# Designing a nanobody against a reverse transcriptase-like protein

Target, a reverse transcriptase-like protein from Tissierellia: MIKAYLTWISTPYEGEDMEIRYRIFKDEELIVKESIFEEYTKPALCGLVSMSKLLKELEKHIKDEIVVVINDGALFEMLNGTSRTKKEEVQYLGHKVRKAIDKFYNIRIENISGNHLEIQEWSNILKP

Starting nanobody (the binder), numbered sequentially along its chain: DVQLQESGGGLVQAGGSLRLSCAASGSLSSNERRGWWRQAPGKEREFVARISGSGSTILADSVKGRFTISIDSAENTLALQMNRLKPEDTAVYYCFASLVGSYWGQGTQVTVSS

All structures here are models, so read every binding effect as a prediction, not a measurement.

## The three binding loops

Problem: Determine whether predicted binding rises after the swaps S29K, N31V and G101V.

Solution: No, it falls sharply. In CDR1, the binder's Asn31 originally hydrogen-bonds to the backbone of target Asn80, which valine's side chain cannot do. That loss may matter, but the design has no reliable pose and the swaps cannot be separated.

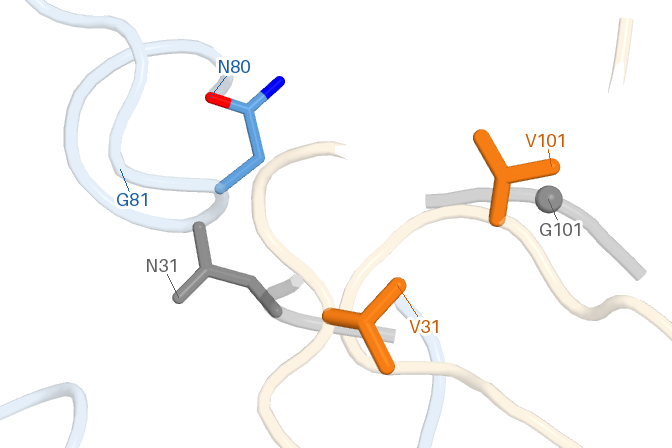
N31V and G101V near target Asn80 and Gly81, with old side chains gray, new ones orange and target residues blue. The close-ups each come from a single predicted structure, whose polar contacts are dashed; the text counts only contacts that most of the models share.

Problem: Does the I58V, F96L, L99K design hold on to the target more tightly in the model?

Solution: Seemingly not; its grip loosens greatly, and no dependable pose emerges. The binder's Ile58 and Phe96, which rested on target Tyr105 and Asn106, both shrink. Its Leu99, paired backbone to backbone with target Ile109, becomes charged in greasy surroundings, a plausible contributor.

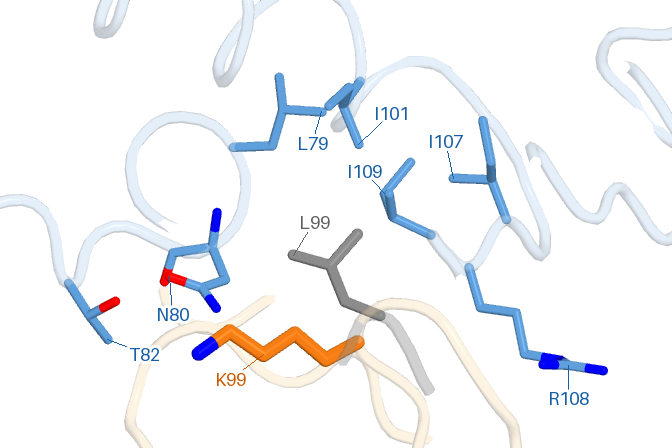
L99K laid onto the earlier pose, near target Ile101, Ile107 and Ile109.

Problem: Is S54N with G101A a predicted upgrade over the running best?

Solution: No, it's a downgrade. The binder's Ser54 and Gly101 only graze target Asp102 and Arg108, and the new design cannot be placed with confidence, so the contacts leave this unexplained.

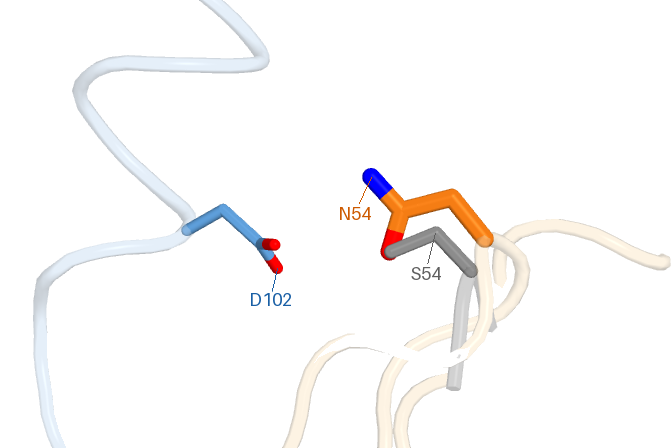
S54N beside target Asp102.

Problem: A supervisor asks you to check the R33M, S54Y, V100I design: is it expected to be a better binder than the running best?

Solution: Yes, it's the better binder in the model, and becomes the running best. In CDR1, Met33 gives up arginine's salt bridge to target Asp102 but lies against target Ile101 and Ile107. In CDR2, Tyr54 hydrogen-bonds to target Arg98 and covers the helix around it, while binder Ser52 and Ser56 now hydrogen-bond to target Asp102. In CDR3, Ile100 keeps valine's contacts with target Phe76 and Asn80. The swaps share the credit.

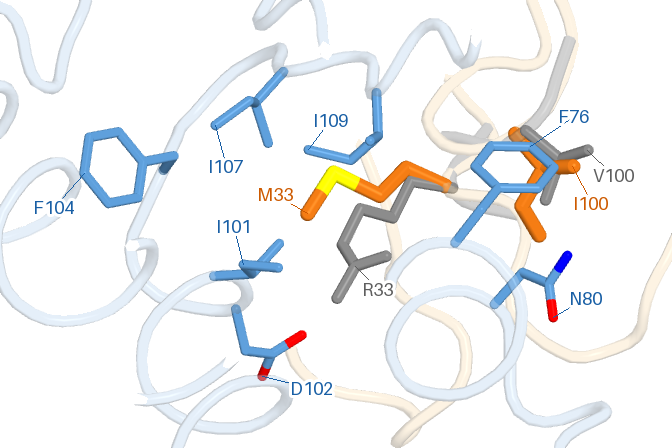
R33M and V100I among target Phe76, Asn80, Ile101, Asp102 and Ile107.

## The hydrophobic patch and the helix around target Asp102

Problem: You are working through a panel of designs: do L99Q and I100W make the binder stick better in the model?

Solution: No, they make predicted binding worse. The binder's Trp100 reaches further, to target Leu79 and Ile109, but Gln99 loses leucine's backbone bonds to the target strand at Ile107 and Ile109. Binder Met33 also lets go of both its isoleucine partners. The added bulk apparently does not make up for these losses.

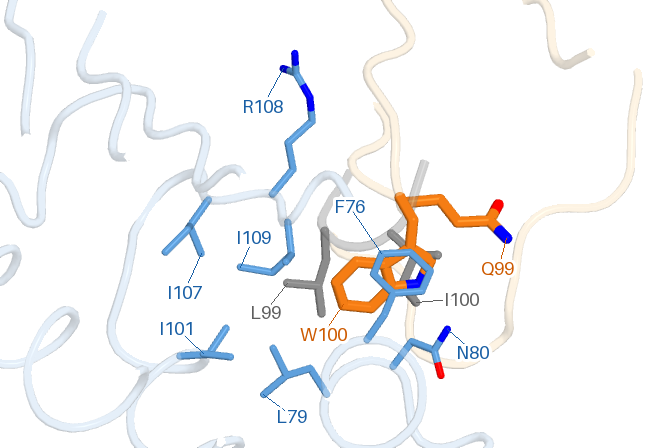
I100W and L99Q near target Phe76, Leu79, Ile107 and Ile109.

Problem: Claim: the M33F design and the running best are predicted to bind about equally. True or false?

Solution: False; the design is predicted to bind far worse. The binder's Phe33 finds no stable contact where methionine met target Ile101 and Ile107. The pose shifts, and binder Asn31 and Ser52 lose their hydrogen bonds. A rigid ring probably cannot fit where a flexible chain does.

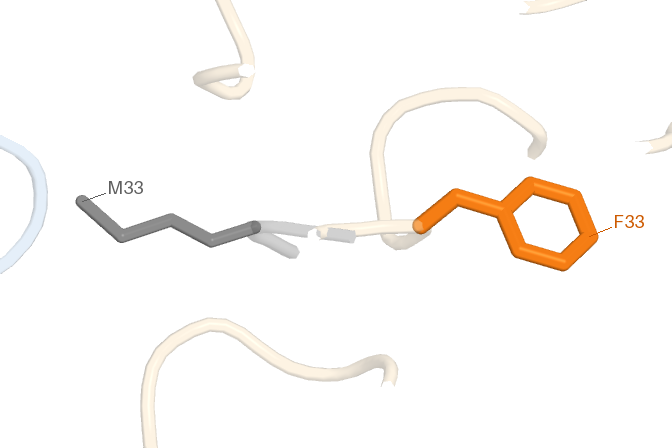
M33F with the old binder laid onto the new pose, and no target residue near enough to draw.

Problem: Determine whether computed binding rises after Y54N.

Solution: No, it stays flat, so Tyr54 remains. The binder's Asn54 trades tyrosine's contacts with target Arg98 and Lys99 for a hydrogen bond to target Asp102, while binder Ser56 loses its own. The aromatic ring therefore seems dispensable here.

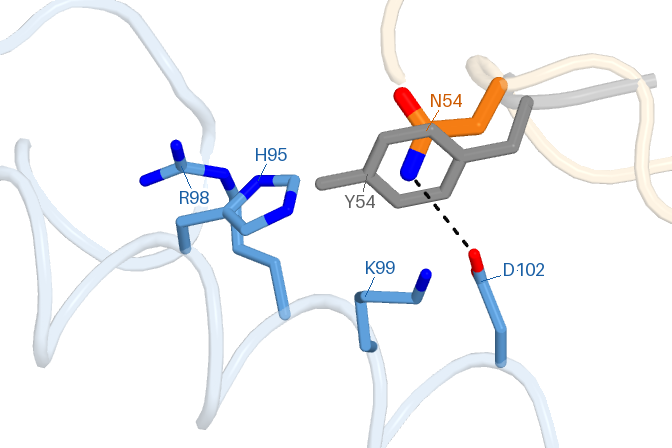
Y54N beside target Arg98, Lys99 and Asp102.

Problem: Does the Y54S, I100V, S102T design grip the target more tightly in the model?

Solution: Seemingly not; its grip loosens. The binder's Thr102 adds a hydrogen bond to target Arg108, and Ser54 makes one to target Asp102. However, the tyrosine's packing disappears, and Val100 offers target Phe76 less surface. Thinner packing may outweigh the new bonds, though no swap is isolated.

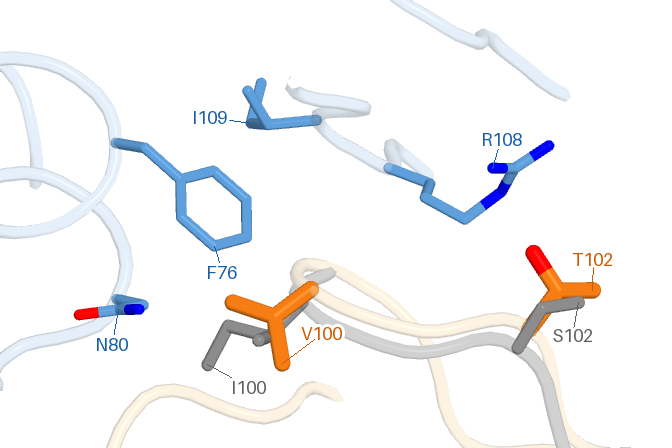
I100V and S102T near target Phe76, Asn80 and Arg108.

Problem: Is M33P with I100F an upgrade over the running best for predicted binding?

Solution: No, it's a downgrade. The binder's Phe100 adds target Leu79 and Ile109 to isoleucine's contacts, but Pro33 has no lasting partner. Proline is short and constrains the backbone, so it probably cannot replace methionine against target Ile101 and Ile107.

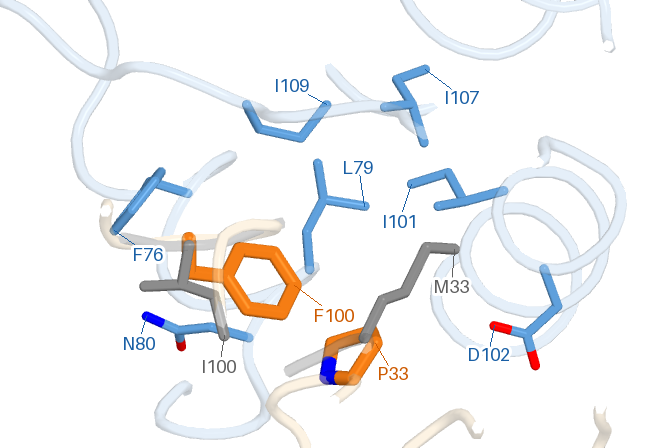
I100F and M33P near target Phe76, Leu79, Ile101 and Ile107.

Problem: A colleague wants a second opinion: is the S29N, I100F design expected to bind better than the running best?

Solution: Yes, the model makes it the better binder, and both swaps carry forward. In CDR1, Asn29 hydrogen-bonds to the backbone of target Asn80, which serine only brushed. Binder Phe100 again spreads over target Phe76, Leu79, Asn80 and Ile109, this time with Met33 intact. That suggests proline caused the previous setback, although the gain here belongs to the pair.

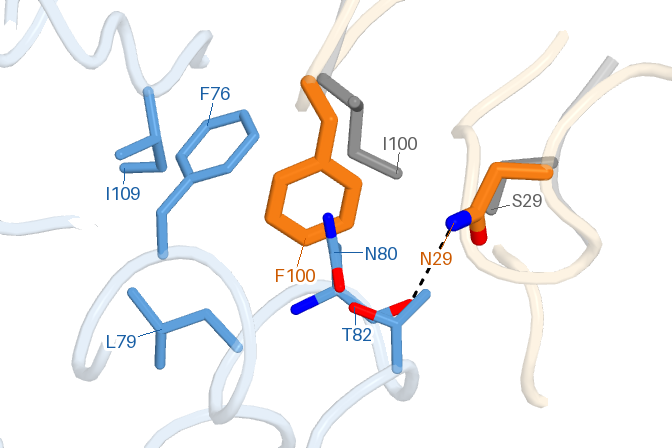
I100F and S29N near target Phe76, Leu79, Asn80 and Ile109.

Problem: Next on the panel, do R50K and S56D make the binder stick better in the model?

Solution: No, they make predicted binding much worse. In CDR2, Lys50 keeps arginine's hydrogen bonds to the backbone of target Asp102 and Phe104. Binder Asp56 gains a salt bridge to target Lys99, but puts a negative charge beside target Asp102, where serine offered a hydrogen bond. Repulsion is a likely cost, and binder Met33 also loses target Ile101.

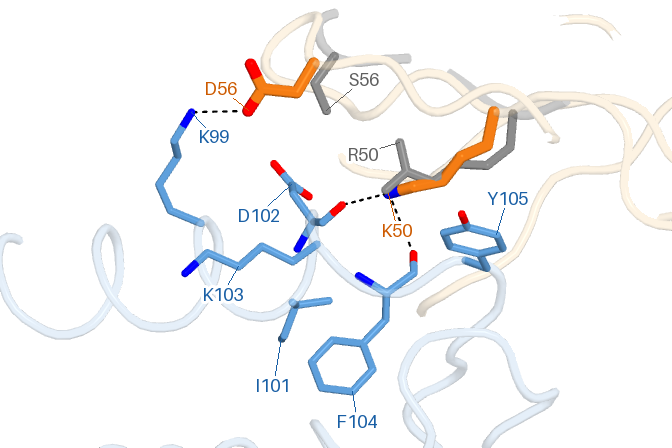
R50K and S56D around target Lys99, Asp102 and Phe104.

## The backbone around target Leu79 and the neighboring side chains

Problem: Claim: the N31R design and the running best bind about equally in the model. True or false?

Solution: False; the design is predicted to bind better, and becomes the running best. The binder's Asn31 hydrogen-bonded to the backbone of target Asn80. Arg31 instead bonds to the backbone of target Met78 and Leu79, and lies along target Asn80, Gly81 and Arg98. Arginine's reach and hydrogen-bond donors suit backbone carbonyls at a helix end, apparently enough to offset the like charge of target Arg98.

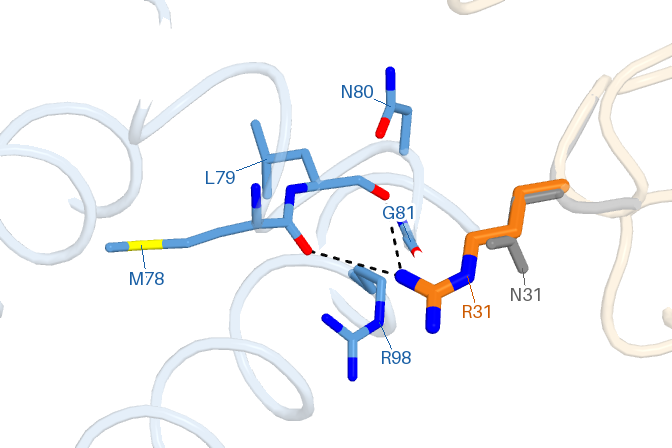
N31R among target Met78, Leu79, Asn80, Gly81 and Arg98.

Problem: Determine whether predicted binding rises after R31H, F96W and G101L.

Solution: No, it falls steeply. The binder's His31 hydrogen-bonds to target Arg98 but loses arginine's backbone bonds, perhaps for lack of reach. Binder Trp96 settles against target Asn106, while Leu101 hardly meets target Arg108. The salt bridge from binder Arg45 to target Glu65 also breaks, so several causes are possible.

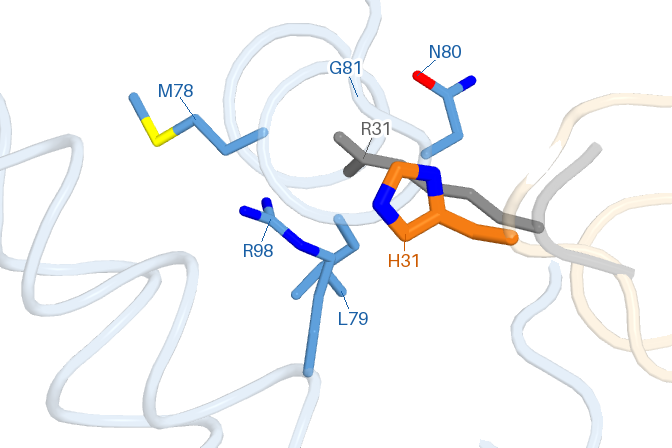
R31H near target Met78, Leu79, Asn80 and Arg98.

Problem: Is the Y54K, L99K design predicted to hold on more tightly?

Solution: Seemingly not; its grip is far looser, with no trustworthy pose. In the running best, binder Leu99 nestles among target Ile101, Ile107 and Ile109, a poor place to bury a charge. Binder Lys54 would also bring positive charge toward target Arg98. Either could be responsible.

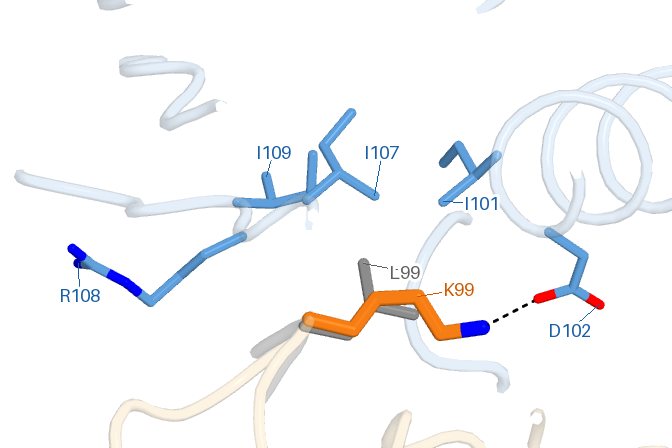
L99K near target Ile101, Ile107 and Ile109.

Problem: Is R31P a computed upgrade over the running best?

Solution: No, it's a major downgrade. The binder's Pro31 touches only target Asn80 and cannot donate the hydrogen bonds that arginine made to target Met78 and Leu79. Binder Asn29 loses its backbone bond too, suggesting that proline unsettles CDR1 beyond its own position.

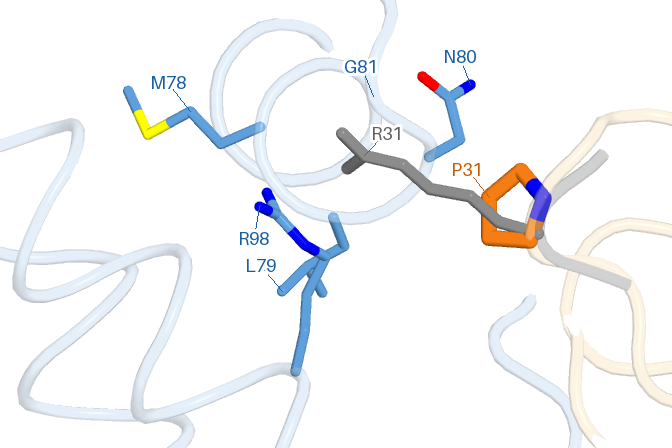
R31P beside target Met78, Leu79 and Asn80.

Problem: Your supervisor hands you the S52N, Y54E, F100E design: is it expected to be a better binder than the running best?

Solution: No, it's a much poorer binder in the model. The binder's Asn52 preserves serine's hydrogen bond to target Asp102, but Glu54 leaves target Arg98 and sits near that same acid. Binder Glu100 hydrogen-bonds to target Asn80, yet loses target Leu79 and sets a charge against target Phe76. Both glutamates look mismatched, and binder Arg31 loses its backbone bonds.

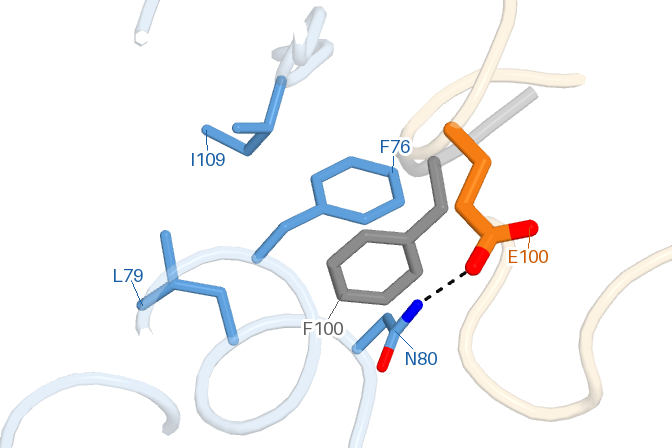
F100E near target Phe76, Leu79 and Asn80.

Problem: What is your view of F100W: does it make the binder stick better in the model?

Solution: No, it makes predicted binding far worse. The binder's Trp100 keeps phenylalanine's partners and adds target Ile109. Meanwhile, binder Leu99 loses its packing against that residue, and Arg31 loses its bonds to target Met78 and Leu79. The larger ring seems to crowd out its neighbors, echoing the losses in the earlier Trp100 design.

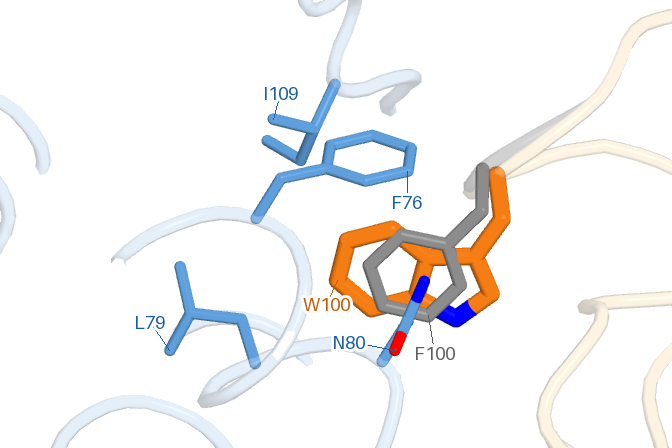
F100W among target Phe76, Leu79, Asn80 and Ile109.

Problem: Claim: the R50E design and the running best have about equal predicted binding. True or false?

Solution: False; the design is predicted to bind far worse, and yields no convincing pose. The binder's Arg50 donates hydrogen bonds to the backbone of target Asp102 and Phe104. Glutamate cannot do this and would probably be repelled by target Asp102.

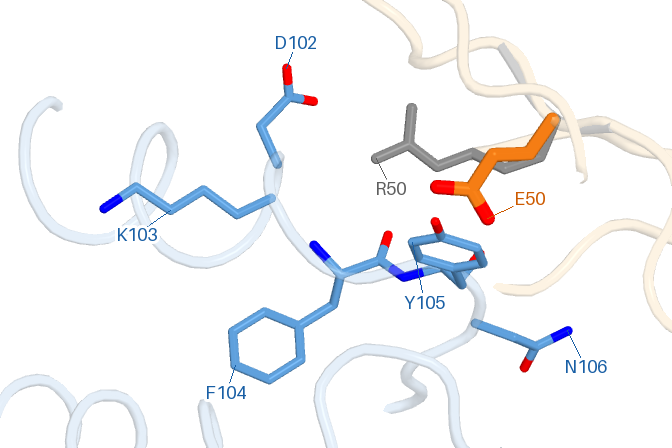
R50E laid onto the earlier pose, near target Asp102, Phe104 and Tyr105.

## What this target wants from a binder

The best design overall carries S29N, N31R, R33M, S54Y and V100F. Its modeled interface is confident, and its predicted binding is far better than the start's.

Final nanobody: DVQLQESGGGLVQAGGSLRLSCAASGSLNSREMRGWWRQAPGKEREFVARISGYGSTILADSVKGRFTISIDSAENTLALQMNRLKPEDTAVYYCFASLFGSYWGQGTQVTVSS

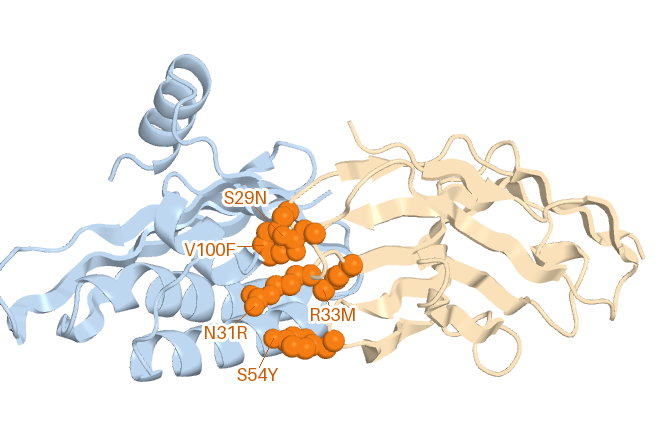
The final complex, with the target pale blue, the binder pale orange and side chains that differ from the start as orange spheres.

The predictions favor hydrophobic side chains of the right size. Binder Met33 meets target Ile101, Leu99 fits among the target's isoleucines while pairing with its strand, and Phe100 covers target Phe76 and Leu79. Binder Phe47 and Ile58 rest on target Tyr105, though neither is tested alone.

Around this core, the predictions favor hydrogen-bond donors. Binder Arg31, the only swap to improve predicted binding on its own, joins Asn29 in engaging the target backbone from Met78 to Asn80. Binder Arg50 holds the backbone of target Asp102 and Phe104, while Ser52 and Ser56 bond to that aspartate. Binder position 54 accepts tyrosine or asparagine about equally.

On the binder, the predictions argue against Phe33, Trp100, Pro31 and Glu50, each costly alone. With less certainty, because other swaps came along, they also discourage Pro33, polar or charged side chains at 99, and acids at 54, 56 or 100. A new contact seems worthwhile only if the neighboring ones largely survive.